The target was a bacterial nucleotidyltransferase: MSDPKVQQSLVNLEAALGRLQEALQEPEENSLVIDGTIQRFEFVLELYWKTLKRILAYGGIQTHTPRETLRQAYQARWLNDEALWLQMLDDRNRTSHLYNEAMARQIYERIKTYLPAMERTFRFLKQQFDISGGG

The starting antibody Fv, with its heavy and light chains each numbered sequentially, was: VH: QVQLVQSGAEVKKPGASVKVSCKASGYTFTDYFINWVRQATGQGLEWMGWINPKSGIVGYAQKFQGRVTMTRNTSISTAYMELSSLRSEDTAVYYCARGLAYYYESVADYWGQGTTVTVSS VL: QSVLTQPPSVSAAPGQKVTISCSGSSSDIEFGFFSWYQQLPGTAPKLLIYDNNKRASGIPDRFSGSKSGTSATLGITGLQTGDEADYYCGTDEIGDDVEWVFGGGTKLTVL

In silico complex, binder last:
């Protein structure tokens, strides 16, 4: 059942989610906190879709892009809300075009909604694909 | 007063194995990843892998996959790195280095003093 | 695997500013976090900067870091003779696995 490389991916993803959670607990009046939170979100989302890709590949489904991977994970019933996850991808793509604090703050506020969804899906993935639970 | 103290220098022949130890003190050993990084004389840093001391789960650099084994003994707060099938190009100083926090596997704030491993025929 | 390119050496006079660049070759490091290390002769590396631009504990604010895409920069102002060292950048490469990659190092000479 458990694949050591899948287990390694889940450990890395858990660590990245912890970094994002920590950033969201910082006072948001400082633009460096907002920028740092966005950077952690981008890292988490990149690692997340590559983790899903690895799990799908272990089950015989090959994918090549983030959008394809999220669609397959949704069809496998690992994601509850395909639209929300696709919105995460859109926001990650927008971060390469951030030109003002208003746009950055809008993305930062949406990340507050994304993190609970990411954590909910992560708990599901651990229960399905991680035999040890990290300890 | 975080401290990482490594085992002493080693001289090995090609084809042998070496096991370097890294004893941690001054913090809760299981709360932080331990990285292993090497540096050949006059060369740069080369990451070899990390271990999560709490779970024992490892992440090895692709270059060392199949030759490196990282372990730990939590009762004595000690991490180990074993490199097998040694070649002359494995001659280097080997460092253990503590992650910044449990979720910072690719950042190291405290480093051991280094262990020189010399591989010569 | 990504290559992080640093200039082999840089130099400046005491009191001046230097910058050390770190340029990546692959999109697999686009979202990685850069860190910077100082290695004085005969010693282990010392963390200066993590998370692209955050100073490690005890590091004076004349050290700064920044990131743009797959590239990073270390800045040192008010240069001191004790800053003469080798400097390494490092970042995450997110391919099939997460790997930590280092630049080749930059020797800083204070003239």
């Amino acid at each position: 059942m458990s694949d050591p490389k899948v287990q390694q991916s889940l450990v890395n993803l858990e660590a990245a989610l912890g970094r994002l959670q920590e950033a969201l607990q910082e006072p948001e009046e400082n633009s460096l906190v907002i920028d740092g939170t966005i950077q952690r979100f981008e890292f988490v989302l990149e690692l997340y879709w590559k983790t899903l890709k690895r799990i799908l590949a272990y089950g015989g489904i090959q994918t090549h892009t983030p959008r394809e991977t999220l669609r397959q994970a949704y069809q496998a019933r690992w994601l509850n809300d395909e639209a929300l996850w696709l919105q995460m991808l859109d926001d990650r793509n927008r971060t390469s075009h951030l030109y003002n604090e208003a746009m950055a703050r809008q993305i930062y506020e949406r990340i507050k909604t994304y993190l609970p969804a990411m954590e909910r899906t992560f708990r599901f993935l651990k229960q399905q694909f991680d035999i040890s639970g990290g300890g | 007063q975080v401290q990482l103290v490594q085992s002493g220098a080693e001289v090995k022949k090609p084809g042998a194995s070496v096991k370097v130890s890294c004893k941690a003190s001054g913090y809760t050993f299981t709360d932080y990843f331990i990285n292993w990084v090497r540096q050949a004389t006059g060369q740069g840093l080369e990451w070899m892998g990390w271990i999560n001391p709490k779970s024992g789960i490892v992440g090895y650099a692709q270059k060392f996959q199949g030759r490196v084994t990282m372990t730990r003994n939590t009762s004595i707060s000690t991490a180990y790195m074993e490199l097998s099938s040694l070649r002359s190009e494995d001659t280097a100083v080997y460092y253990c280095a503590r992650g910044l926090a449990y979720y910072y596997e690719s950042v190291a704030d405290y480093w051991g003093q280094g262990t020189t491993v010399t591989v010569s025929s | 695997q990504s290559v992080l390119t640093q200039p082999p050496s840089v130099s400046a006079a005491p009191g001046q500013k230097v910058t050390i660049s770190c340029s990546g070759s692959s999109s697999d490091i686009e979202f990685g976090f850069f860190s910077w290390y100082q290695q004085l002769p005969g010693t282990a590396p010392k963390l200066l900067i993590y998370d692209n631009n955050k100073r490690a504990s005890g590091i004076p604010d004349r050290f700064s870091g920044s990131k743009s895409g797959t590239s990073a920069t270390l800045g040192i102002t008010g240069l001191q003779t004790g800053d003469e060292a080798d400097y390494y950048c490092g970042t995450d490469e997110i391919g099939d696995d997460v790997e930590w990659v280092f630049g080749g190092g930059t020797k800083l000479t204070v003239l």

All structures and outcomes here were predicted by computer, and none was measured in the laboratory.

## Design 1: light 51 and 92

With light D51W and D92Y, predicted binding was reduced relative to the starting design, which remained the reference, the best design so far. Light Asp51, in CDR-L2, had formed salt bridges with target Arg19 and Arg40. Tryptophan lay against both arginines but could not balance their charge. In CDR-L3, light residue 92 met target Phe43 as either aspartate or tyrosine.

Elsewhere, light Phe33 lost contact with target Arg19, while new salt bridges joined heavy Glu105 to target Arg19 and light Asp96 to target Lys53. Removing an acid from beside two arginines was a plausible cost, though neither substitution was tested alone.

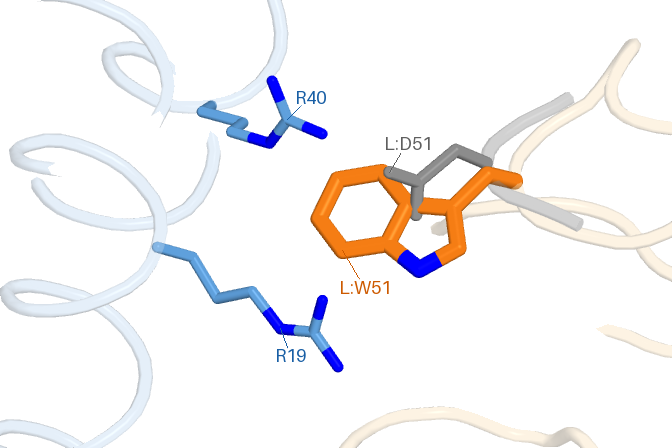
Light D51W is shown with target Arg19 and Arg40, with the old side chain gray, the new one orange and target residues blue. Only one of the repeated predictions is pictured each time, with dashes for its possible hydrogen bonds; the text follows the consensus of the predictions, so the two can differ.

## Design 2: heavy 52 and 58

Heavy N52L and V58T came out ahead in the prediction, and this design became the reference. Both positions lay in CDR-H2. Neither asparagine nor leucine at heavy 52 held a consistent contact with the target, and threonine at heavy 58 only grazed target Gln8, as valine had. The contacts did not explain the gain.

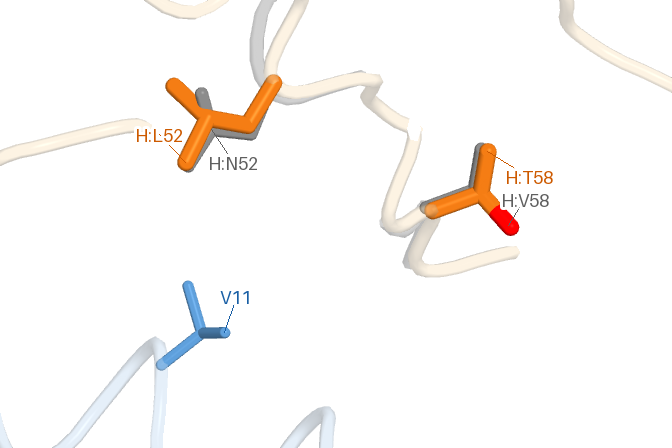
Heavy V58T and N52L are shown with target Val11.

## Design 3: heavy 103 and 104

The modelled interaction got much weaker with heavy Y103D and Y104N, and neither was kept. In the reference, these CDR-H3 tyrosines rested on the target's helices, heavy Tyr103 against target Ala15 and heavy Tyr104 against target Arg19 and Phe43. Their short, polar replacements made no lasting contact, and the antibody shifted on the target. The broad rings had probably helped to seat the loop, although their separate contributions could not be read from this pair.

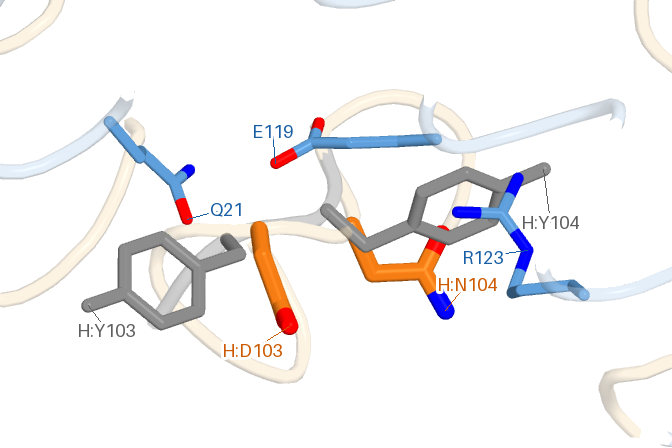
Heavy Y103D and Y104N are shown with target Gln21, Glu119 and Arg123, with the old binder laid onto the new pose.

## Design 4: heavy 105

Heavy E105D gave far lower predicted affinity, so the reference stood. Heavy Glu105, in CDR-H3, had only brushed target Asn12, yet with aspartate the antibody could no longer be placed confidently on the target. The substitution kept the charge and removed just one methylene group. So faint a contact did not account for so large an effect, which showed that a chemically conservative change need not be a mild one.

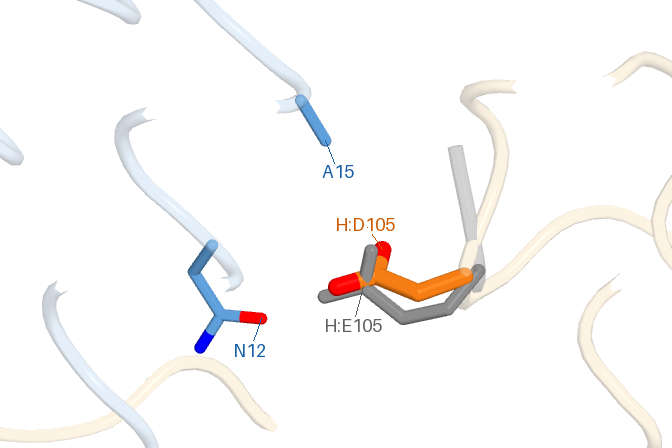
Heavy E105D is shown with target Asn12 and Ala15, with the variant laid onto the earlier design's pose.

## Design 5: light 98

Light V98L fell far behind in the prediction and was dropped. Light Val98, in CDR-L3, had sat just within reach of target Asn12 and Leu47. With leucine, no reliable binding arrangement emerged. Both side chains are hydrophobic, but leucine is longer and branches farther from the backbone, so the position may have needed valine's compact shape.

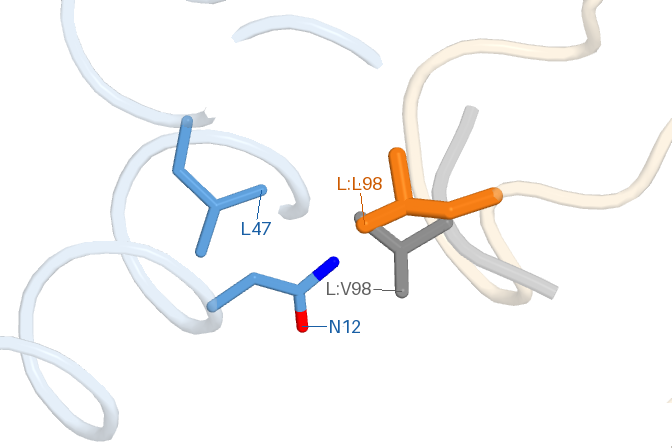
Light V98L is shown with target Asn12 and Leu47.

## Design 6: heavy 102 and light 32

Predicted binding was greatly reduced by heavy Y102N with light G32Y, and both were discarded. Heavy Tyr102, in CDR-H3, had leaned on target Glu22, while light Gly32, in CDR-L1, had made glancing contact with target Phe43. The new complex was too uncertain for its contacts to be read. Losing one ring could have removed useful packing, and adding another in place of glycine could have crowded the interface or strained the loop.

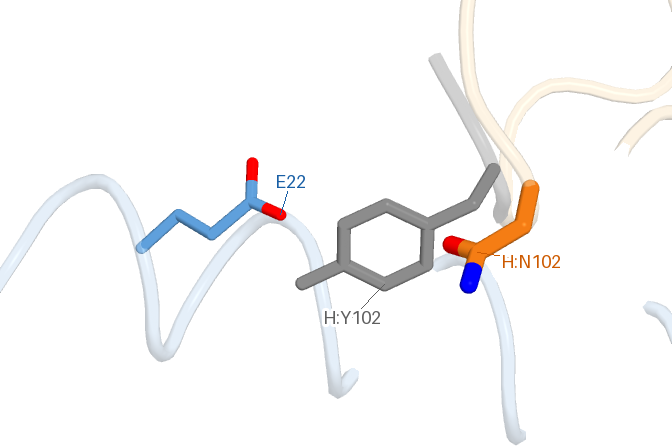
Heavy Y102N is shown with target Glu22, with the variant superimposed on the earlier design's pose.

## Design 7: heavy 101 and light 31

Combining heavy A101G with light F31E made the modelled interaction much weaker, leaving the reference in place. Heavy Ala101, in CDR-H3, had made no persistent target contact. Light Phe31, in CDR-L1, had packed against target Glu42, Glu46 and Arg92.

The variant had no well-defined placement. A glutamate beside two target glutamates would be expected to suffer repulsion, but glycine might also have loosened CDR-H3, and the two effects could not be separated.

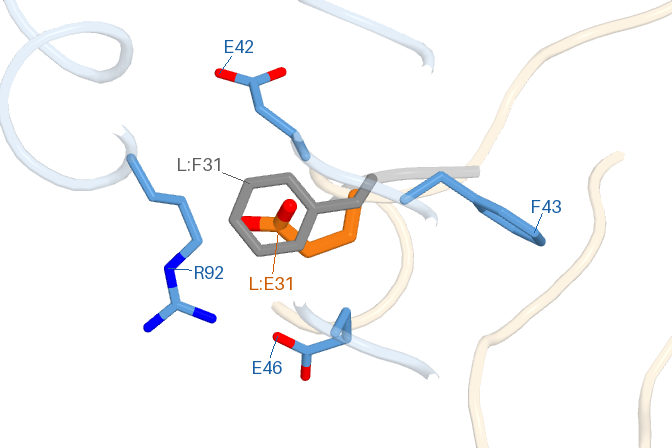
Light F31E is shown with target Glu42, Phe43, Glu46 and Arg92, with the variant laid onto the earlier design's pose.

## Design 8: heavy 33 and 105

Predicted affinity was higher with heavy F33A and E105L, and both were carried into a new reference. In CDR-H1, alanine gave up the contact that heavy Phe33 had made with target Val11. Heavy Leu105, however, settled against target Val11, Asn12 and Ala15, where glutamate had only skimmed Asn12. Leucine plausibly suited this partly nonpolar helix face better than a charged group did, though the gain belonged to the pair.

Other contacts appeared too. Heavy Leu52 reached target Val11, light Phe31 met target Phe43, and light Gly32 formed a backbone hydrogen bond with target Gln39.

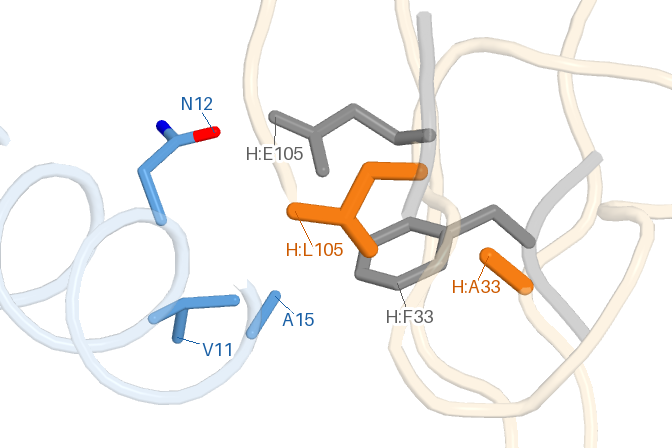
Heavy E105L and F33A are shown with target Val11, Asn12 and Ala15.

## Design 9: light 31

Light F31Y sharply reduced predicted binding and was not retained. Light Phe31 had been nestled against target Glu42, Phe43, Glu46 and Arg92, whereas the tyrosine variant yielded no trustworthy complex. Since the only addition was a hydroxyl at the ring's tip, the site may have lacked room for it or disfavored burying a polar group.

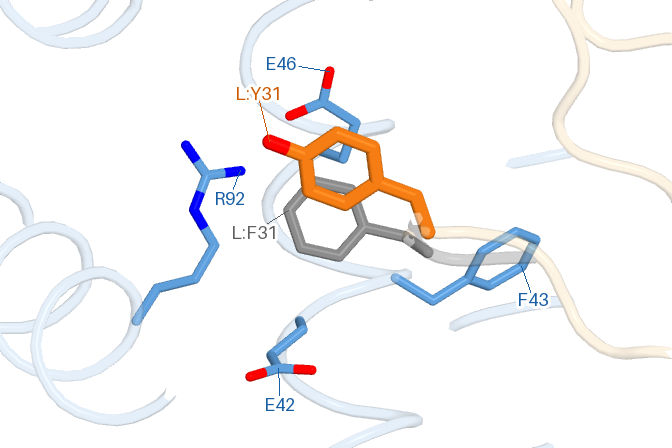
Light F31Y is shown with target Glu42, Phe43, Glu46 and Arg92, with the variant overlaid on the earlier design's pose.

## Design 10: heavy 104 and light 98

The design carrying heavy Y104E and light V98H came out far behind in the prediction, and the reference held. Heavy Tyr104 had lain against target Arg19, and light Val98 against target Asn12. After the substitutions, the antibody's position was uncertain. Glutamate can pair with arginine, but a nearby opposite charge does not guarantee a salt bridge. Either the lost ring or the larger, more polar histidine could have been responsible.

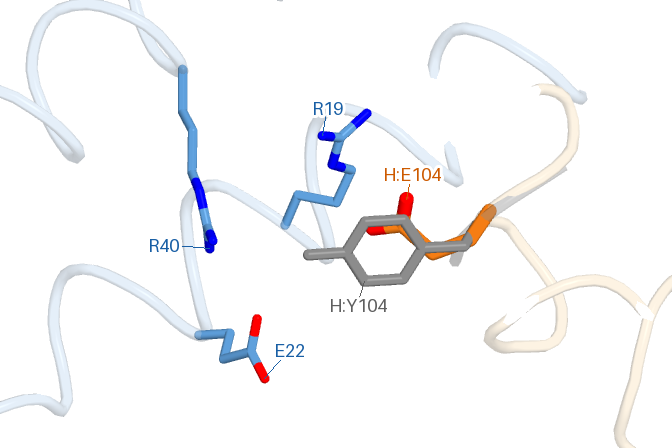
Heavy Y104E is shown with target Arg19, Glu22 and Arg40, with the variant laid onto the earlier design's pose.

## Design 11: light 31

With light F31I, the modelled interaction got stronger, and this design took over as the reference. Isoleucine kept phenylalanine's packing against target Glu42, Phe43 and Glu46, lost the contact with target Arg92, and added a backbone hydrogen bond to target Gln39. Taken with the tyrosine and glutamate variants, this suggested a preference for a compact nonpolar side chain, with no need for a ring.

Farther away, heavy Ile57 gained contact with target Gln7, and heavy Thr58 made a backbone hydrogen bond to target Gln8. Contacts were lost between heavy Leu105 and target Val11, and between light Ile94 and target Glu46, so the gain may have reflected adjustments across the whole interface.

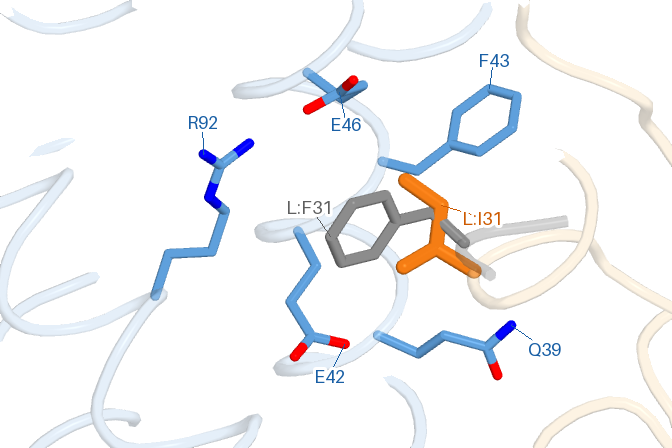
Light F31I is shown with target Gln39, Glu42, Phe43, Glu46 and Arg92.

## Design 12: heavy 58 and 105

Heavy T58V and L105P lowered predicted affinity and were set aside. With valine restored at heavy 58, the backbone hydrogen bond to target Gln8 gave way to a faint contact. Proline at heavy 105 scarcely reached target Asn12 and Ala15, which leucine had covered. Heavy Tyr103 also traded target Gly18 for Glu14, and light Ile94 lost target Leu47. Proline restricts the backbone and may have reshaped CDR-H3, but the lost hydrogen bond could also have mattered.

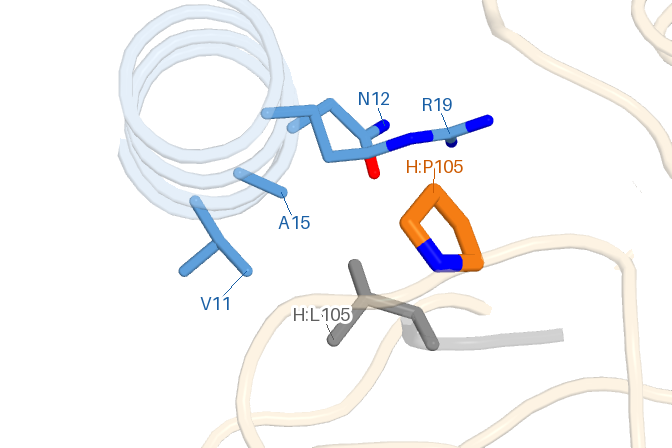
Heavy L105P is shown with target Val11, Asn12, Ala15 and Arg19.

## Design 13: heavy 104

Heavy Y104Q came out behind in the prediction, so tyrosine stayed. Glutamine preserved the packing against target Arg19 and even added a hydrogen bond to it. However, heavy Leu105 parted from target Asn12, light Ile94 parted from target Leu47, and light Lys54 lost its salt bridge with target Glu26. The local hydrogen bond apparently did not make up for the missing ring and the losses elsewhere.

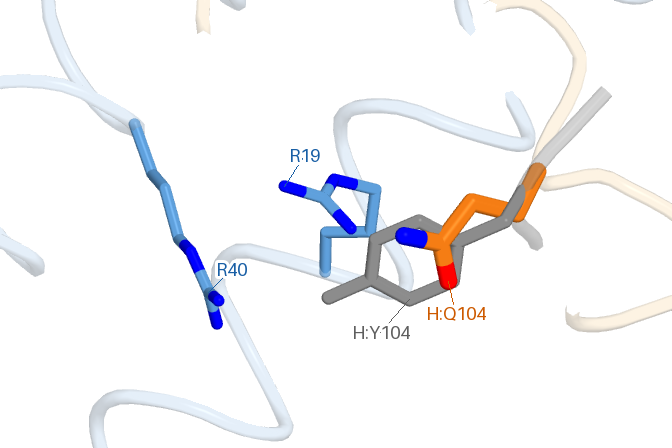
Heavy Y104Q is shown with target Arg19 and Arg40.

## Design 14: heavy 104

Predicted binding was reduced with heavy Y104S, and the reference was unchanged. Serine made no sustained target contact, whereas tyrosine had rested on target Arg19. Every replacement tried here, alone or paired, was smaller, polar and nonaromatic, and each of those designs fell behind. That pattern suggested that the broad ring was the useful feature.

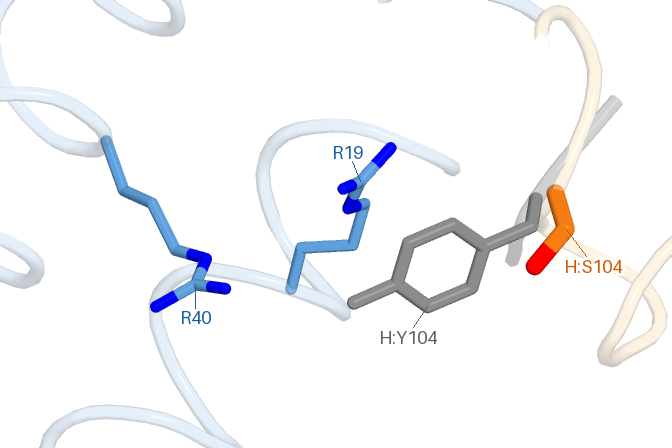
Heavy Y104S is shown with target Arg19 and Arg40.

## The resulting antibody

Design 11 was the best overall, with a confidently modelled interface and far higher predicted affinity than the start. It carried heavy F33A, N52L, V58T and E105L, together with light F31I.

Its sequence was: VH: QVQLVQSGAEVKKPGASVKVSCKASGYTFTDYAINWVRQATGQGLEWMGWILPKSGITGYAQKFQGRVTMTRNTSISTAYMELSSLRSEDTAVYYCARGLAYYYLSVADYWGQGTTVTVSS VL: QSVLTQPPSVSAAPGQKVTISCSGSSSDIEIGFFSWYQQLPGTAPKLLIYDNNKRASGIPDRFSGSKSGTSATLGITGLQTGDEADYYCGTDEIGDDVEWVFGGGTKLTVL

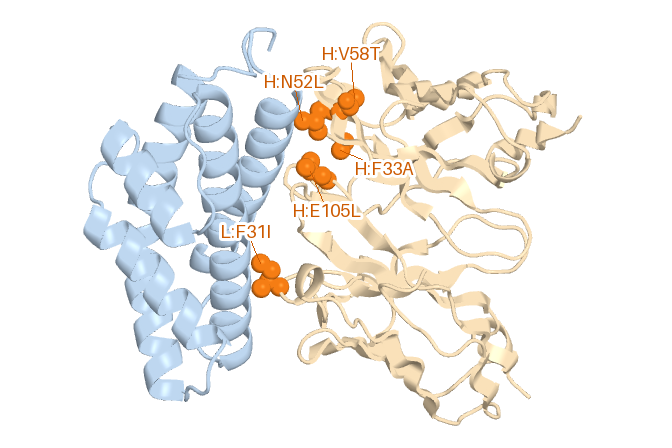
The whole final complex is shown with the target pale blue, the binder pale orange and the side chains that differ from the start as orange spheres.

On the heavy chain, the predictions favored nonpolar and aromatic side chains along the target helix running from Gln7 to Arg19. Heavy Trp50, Leu52 and Ile57 gathered around target Val11, heavy Leu105 covered target Asn12 and Ala15, and heavy Tyr103 and Tyr104 lay against target Arg19. Heavy Thr58 added a backbone hydrogen bond to target Gln8.

On the light chain, they favored hydrophobic Ile31, Phe33 and Ile94 around target Phe43, and a compact Val98 beside target Asn12 and Leu47. Complementary charges flanked this patch, pairing light Asp51 with target Arg40, light Lys54 with target Glu26, and light Asp97 with target Lys5 and Arg54. Hydrogen bonds to target Gln39 and Lys50 further tied in the light loops.

Single substitutions argued against tyrosine at light 31, leucine at light 98, glutamine or serine at heavy 104, and aspartate at heavy 105. With less certainty, paired substitutions argued against removing light Asp51 or heavy Tyr102 and Tyr103, enlarging light Gly32, or placing an acid at light 31 or proline at heavy 105. Overall, the predictions favored closely fitted hydrophobic side chains, retained CDR-H3 tyrosines and matched charges around them.